# Editing a helical minibinder against Piroplasmida mL49

The starting design was a 63-residue, three-helix minibinder modelled against large ribosomal subunit protein mL49 from Piroplasmida.

Target sequence: MILRRPFSTLQRELAKSIQSKIDAIPFHINRTASGNLAVFVKYRHNNNLAYTYVQKVKGNRKILKQELQVLLGNCRIMDTRNAFVIQGNYKNLIVKYLKSIGF

Starting binder: QSMFEQILDYMGEVSDEDFRGILRRAMRRFEEAARGIHSPLVELFIFMEALLEELKREKRRQQ

A model of the two together, with the target as the first chain:
């Protein structure tokens, strides 16, 4: 059984700060009908090249693209009408990031 | 369970004194890992990773 303590002032203010930043995010990622984030990998060229897709982006797509460029380093991100497409296998990192900020 | 929800759970299991130490160590890890990064959301992600790791370390130390 986990013993829970009331938050201290410091803990409370930190939690509020984090929540405020999350609430201000100008984009949204819808989940698939199965409840999953629409982030998946396809392999091309006899499985020599991996491509990561990020779908179901709503709101300010430009900001999310910028965030992904920072998160993944100097990678090429193609913005199609229906997805971001990134060369490489970044599914686990992108999913971890998106979940961390509330999606 | 999101990373933020995990952080809240672990925070509720430590004293204010222990948390201040945890936060100080997390800030040091964050400053190193986020060097050169100028994106608030990526910084938040890196900070939350650092904080969660230090919270988990403290719980392991106390067991």

In the binder's first helix, Phe4 lay against target Ala15, Ile18, Gln19 and Ile22. In the second, Phe19 covered target Leu10, Gln11 and Leu14. The third placed Leu41 on target Ile25, Phe27 and Glu67, and Phe45 among target Leu71, Leu93, Lys96, Tyr97 and Ser100.

All structures were predicted, and every outcome rests on a computed interface score that no experiment has checked. Each mutant was built from and compared with the current lead, the best design up to that point.

## p.Met11Leu + p.Ser15Glu + p.Phe19Thr + p.Phe45Asp

This mutant was level with the starting design by the score and was not kept. Binder Thr19 and Asp45 gave up much of the aromatic packing but formed hydrogen bonds to target Gln11 and Ser100, respectively. These bonds, with a salt bridge from binder Glu15 to target Arg5, may have offset the loss.

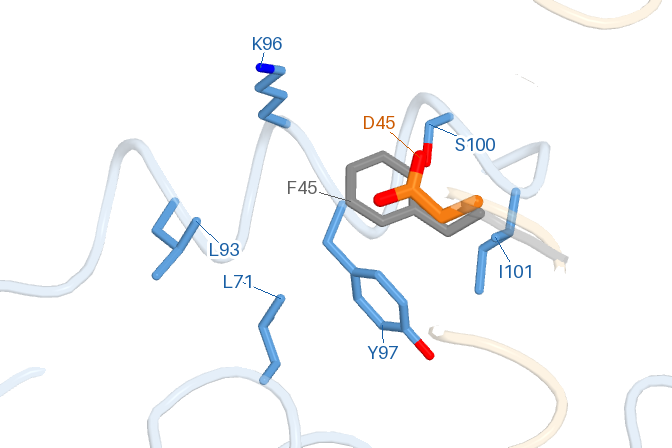
The p.Phe45Asp edit near target Tyr97 and Ser100, with the old side chain gray, the new one orange and target residues blue. The close-ups each come from a single predicted structure, whose polar contacts are dashed; the discussion ignores those that don't recur across predictions.

## p.Phe4Asn + p.Val42Met + p.Phe47Leu + p.Glu49Leu

The result was inferior by the score. Binder Asn4 hydrogen-bonded to target Gln19 but left Ala15 and Ile18. Binder Leu47 fell short of target Leu14, and the uncharged Leu49 could not keep the salt bridge to target Lys96.

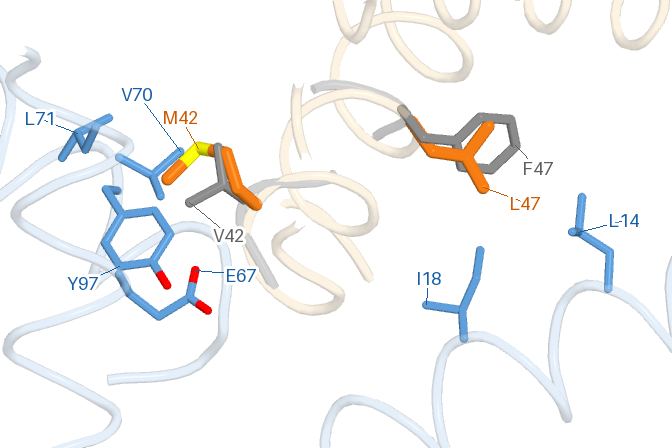
The p.Val42Met + p.Phe47Leu edits with target Leu14, Val70 and Leu71.

## p.Ser2Ala + p.Leu41Glu + p.Phe47Ile

By the score, this mutant was also inferior. Binder Glu41 kept the leucine's neighbours but brought a negative charge close to target Glu67, probably causing repulsion. Binder position 47 again lost target Leu14.

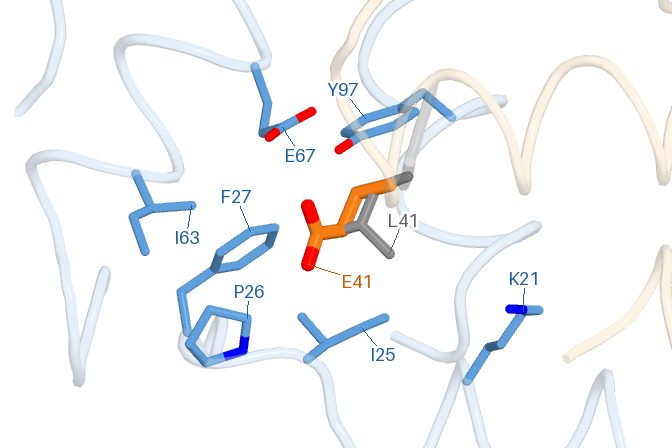
The p.Leu41Glu edit beside target Ile25, Phe27 and Glu67.

## p.Met3Tyr + p.Leu44Pro

The pair proved inferior to the current lead. Binder Tyr3 added contact with target Lys96, while binder Pro44 lost target Ile18. Proline lacks a backbone amide hydrogen and may also have disturbed the third helix.

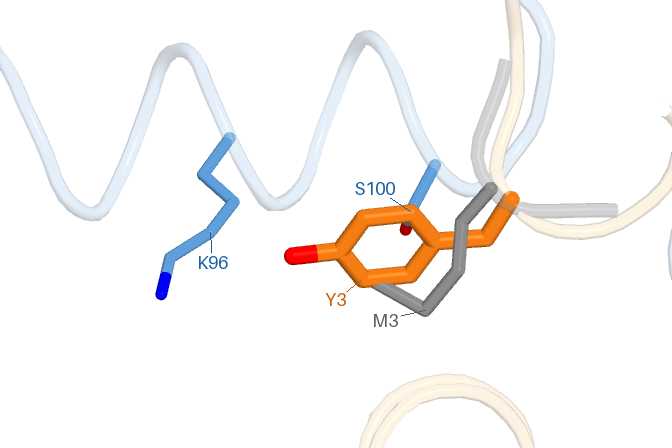
The p.Met3Tyr edit near target Lys96 and Ser100.

## p.Phe4Asn + p.Met11Tyr

This combination was far inferior by the score. Although binder Tyr11 gained hydrogen bonds to target Ser8, Asn4 retained only target Ile18 of the phenylalanine's partners. Lost nonpolar packing was a plausible cause, though neither edit was tested alone.

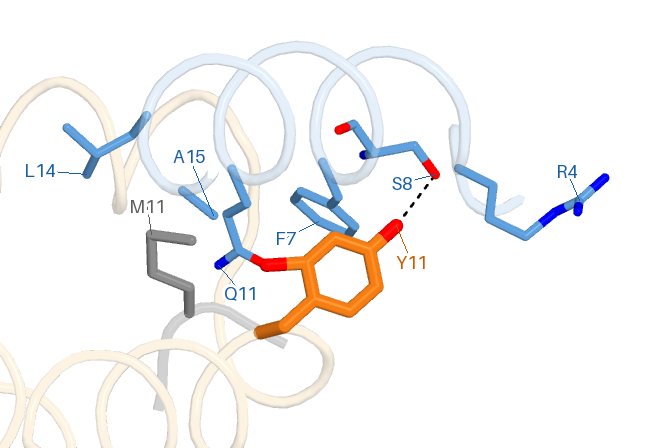
The p.Met11Tyr edit among target Phe7, Ser8 and Gln11.

## p.Phe4Thr + p.Asp16Gln + p.Leu44Gln

The score rated this mutant far inferior too. Binder Thr4 left the phenylalanine's patch, and Gln16 lost the hydrogen bond to target Ser8. Binder Gln44 bonded to the backbone of target Ile18, apparently too little to compensate.

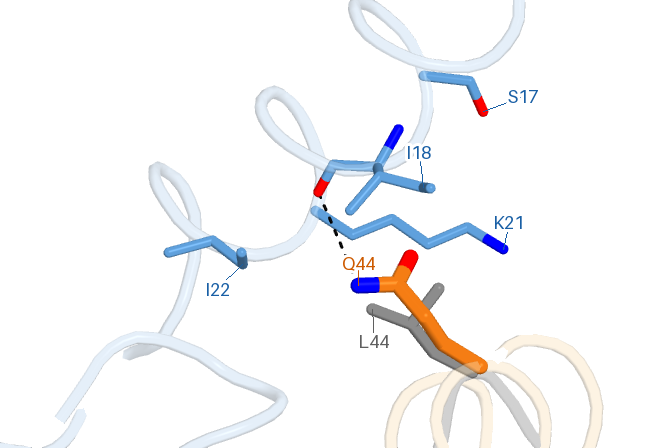
The p.Leu44Gln edit beside target Ile18 and Lys21.

## p.Asp9Pro + p.Leu23Pro + p.Phe45Gly

Superior by the score, this mutant became the current lead. Binder Gly45 surrendered the ring's packing, Pro9 only grazed target Arg4, and Pro23 stayed on target Leu10. Elsewhere, binder Ser2 gained target Gly102 and Phe103, and binder Met3 formed a backbone hydrogen bond with target Lys99. That adjustment may have helped, but proline and glycine usually destabilize helices, and the contacts did not fully explain the gain.

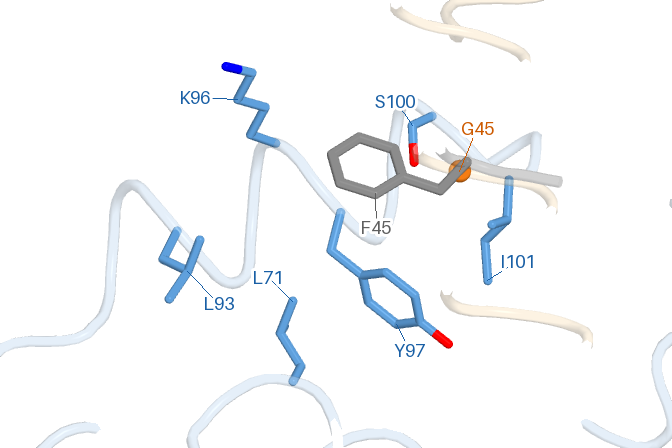
The p.Phe45Gly edit with target Leu71, Tyr97 and Ser100.

## p.Val14Glu + p.Leu44Phe + p.Met48Gln

The mutant was far inferior to the new lead and could not be placed reliably on the target. Binder Leu44 had touched target Lys21 and Ile101, and binder Met48 target Ile18 and Ser100. Added bulk or polarity may have spoiled that fit.

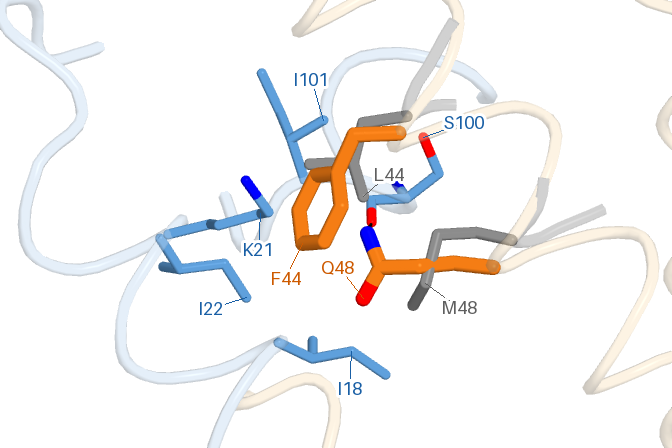
The p.Leu44Phe + p.Met48Gln edits with target Ile18, Lys21 and Ile101.

## p.Phe19Leu + p.Leu41Tyr

The score was essentially unchanged, so the current lead stood. Binder Leu19 kept target Leu10 and Gln11, and the larger Tyr41 extended to target Pro26 and Ile63. Losses elsewhere, including binder Leu51 against target Leu14, may have cancelled any benefit.

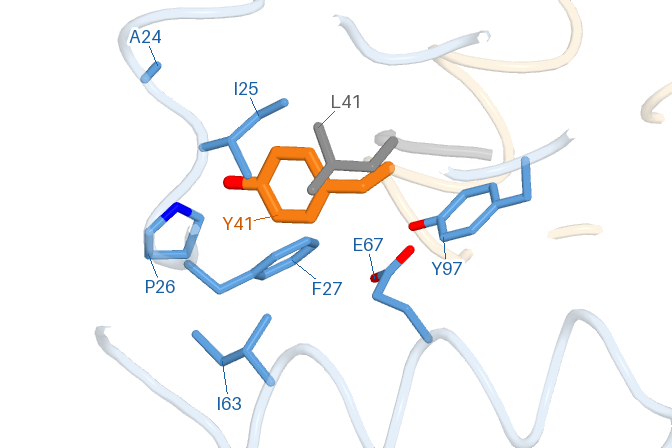
The p.Leu41Tyr edit among target Ile25, Pro26 and Ile63.

## p.Gly45Met + p.Arg60Lys

This mutant scored on a par with the current lead and was set aside. Binder Met45 restored packing against target Tyr97 and Ser100, but the recently gained contacts of binder Ser2 and Met3 disappeared. Binder position 60 stayed clear of the target.

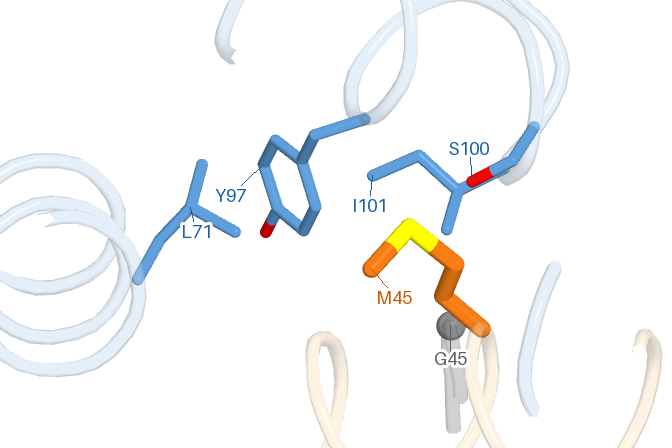
The p.Gly45Met edit near target Tyr97 and Ser100.

## p.Leu41Tyr + p.Gly45Met

Together, these edits were superior by the score and were carried forward. Binder Tyr41 lay against target Ile25, Pro26, Phe27 and Glu67 and hydrogen-bonded to the backbone of target Ala24. Binder Met45 covered target Tyr97 and Ser100. Neither edit had brought a gain in its earlier pairing, so they may have cooperated, or their earlier companions may have masked a benefit.

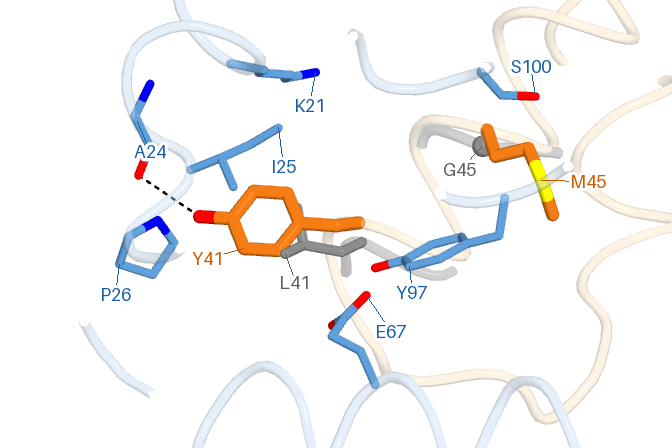
The p.Leu41Tyr + p.Gly45Met edits with target Ala24, Pro26 and Tyr97.

## p.Ser39Gln + p.Tyr41Lys + p.Leu51Phe

This set was far inferior by the score, and its placement was uncertain. In the current lead, binder Ser39 had hydrogen-bonded to target Glu67, and binder Leu51 had touched target Leu14. Disturbing those contacts or removing the binder's Tyr41 ring could have been responsible.

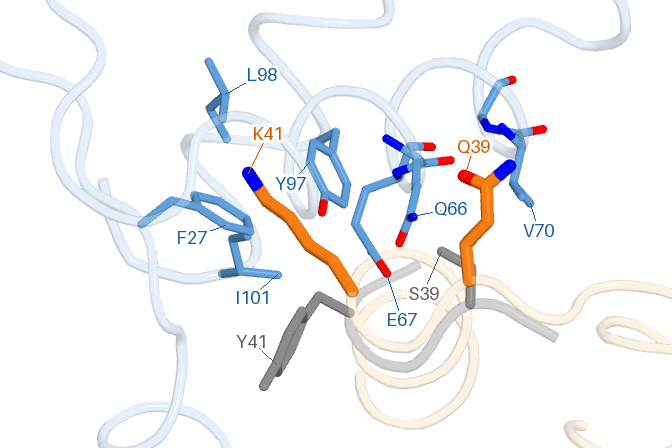
The p.Tyr41Lys + p.Ser39Gln edits laid onto the earlier design's pose, near target Phe27, Glu67 and Val70.

## p.Ser15Thr + p.Phe47Leu + p.Met48Gln

A far inferior score followed these edits. Binder Leu47 lost the ring's contacts with target Leu14 and Ile18. Binder Gln48 exchanged packing against target Ile101 for a hydrogen bond to the backbone of target Ser100, probably a poor trade in largely nonpolar surroundings.

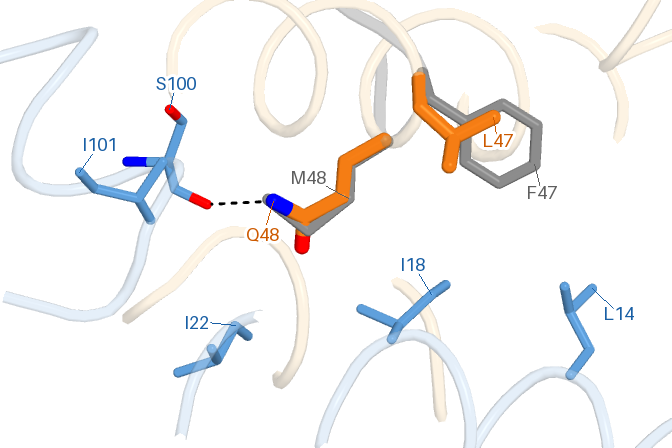
The p.Met48Gln + p.Phe47Leu edits with target Leu14, Ile18 and Ile101.

## p.Leu8Val + p.Glu13Lys + p.Val14Met

The mutant ranked as inferior. The binder's shorter Val8 lost target Met1, and binder Met14 lacked the earlier backbone hydrogen bonds to target Arg5 and Gln11. Binder Lys13 only brushed target Arg4, perhaps because both were positively charged.

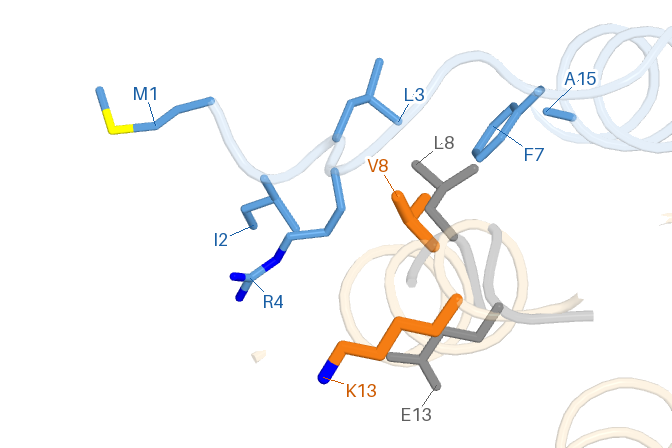
The p.Leu8Val + p.Glu13Lys edits near target Met1, Arg4 and Phe7.

## p.Phe19Thr + p.Ser39Thr + p.Tyr41Leu

By the score this mutant was far inferior, and no dependable complex emerged. Binder Thr19 and Leu41 had coexisted in the first mutant without a net penalty, so Thr39 or the changed background may have mattered. No reliable contacts were available to decide.

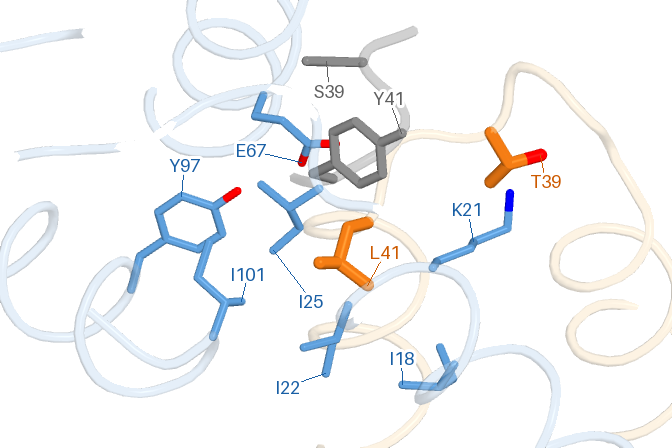
The p.Tyr41Leu + p.Ser39Thr edits laid onto the earlier design's pose, near target Ile25 and Glu67.

## p.Pro9Asp + p.Val14Leu + p.Asp16Glu + p.Ser39Gly

This mutant was superior by the score and replaced the current lead. The binder's restored Asp9 touched target Ile2 and formed a salt bridge with target Arg4, while binder Leu14 kept a backbone hydrogen bond to target Gln11. Binder Glu16 lost a salt bridge to target Arg5, and binder Gly39 a hydrogen bond to target Glu67. The new charge pair and the removal of a helical proline may have outweighed those losses.

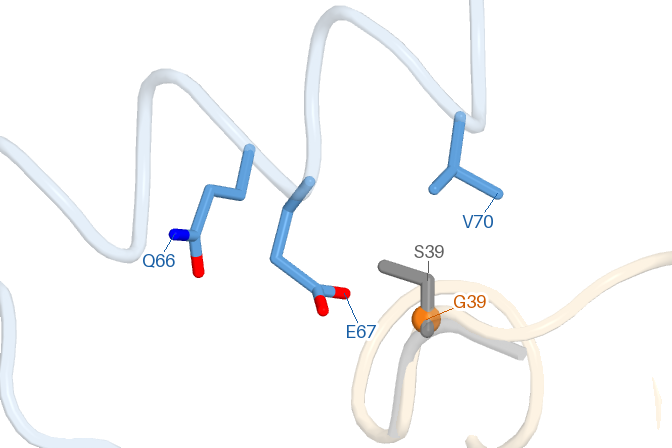
The p.Ser39Gly edit beside target Gln66, Glu67 and Val70.

## p.Gly39Trp + p.Met45Leu + p.Phe47Leu

The outcome was far inferior by the score. Binder Trp39 reached target Gln66 and Val70, but binder Leu45 lost target Ser100, and binder Leu47 lost target Leu14 and Ile18. The binder's Asp9 salt bridge also vanished.

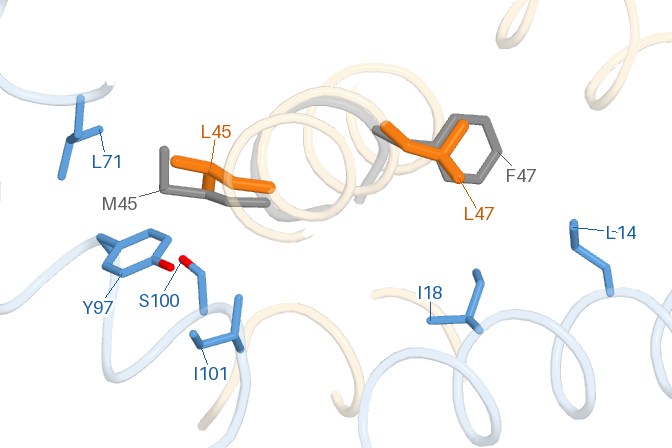
The p.Met45Leu + p.Phe47Leu edits with target Leu14, Ile18, Tyr97 and Ser100.

## The final design and what the predictions favor

The best design, far superior to the start by the score and with a confidently predicted interface, carried p.Val14Leu + p.Asp16Glu + p.Leu23Pro + p.Ser39Gly + p.Leu41Tyr + p.Phe45Met.

Final binder: QSMFEQILDYMGELSEEDFRGIPRRAMRRFEEAARGIHGPYVELMIFMEALLEELKREKRRQQ

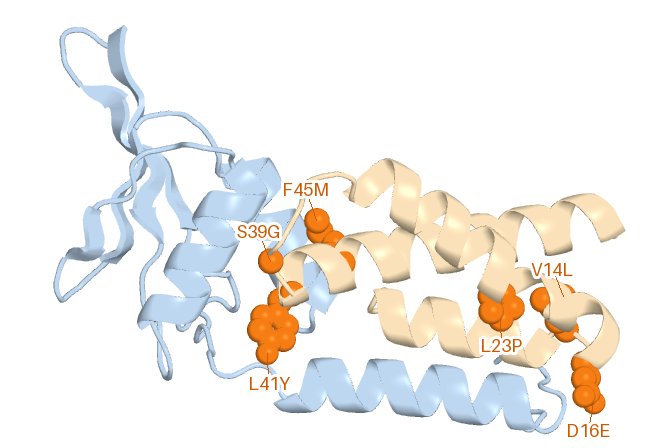
The final complex, with the target pale blue, the binder pale orange and side chains that differ from the start as orange spheres.

Because the edits came in groups, preferences at single positions remain inferences. The predictions favor nonpolar coverage of target Leu14, Ile18 and Ile22, supplied by binder Phe4, Leu44, Phe47, Met48 and Leu51. They also favor pairing binder Tyr41, against target Ile25 and Pro26, with binder Met45, against target Tyr97 and Ser100, although position 45 tolerated very different residues. At the edges, acidic binder residues at 9 and 49 complement target Arg4 and Lys96.

The predictions argue against small polar residues at binder position 4, aliphatic replacements for Phe47, charge at 41, glutamine at 48, and proline, glutamine or phenylalanine at 44. Above all, they favor preserving the packing along the target's Leu14 to Ile22 helix, even where a polar replacement offers a new hydrogen bond.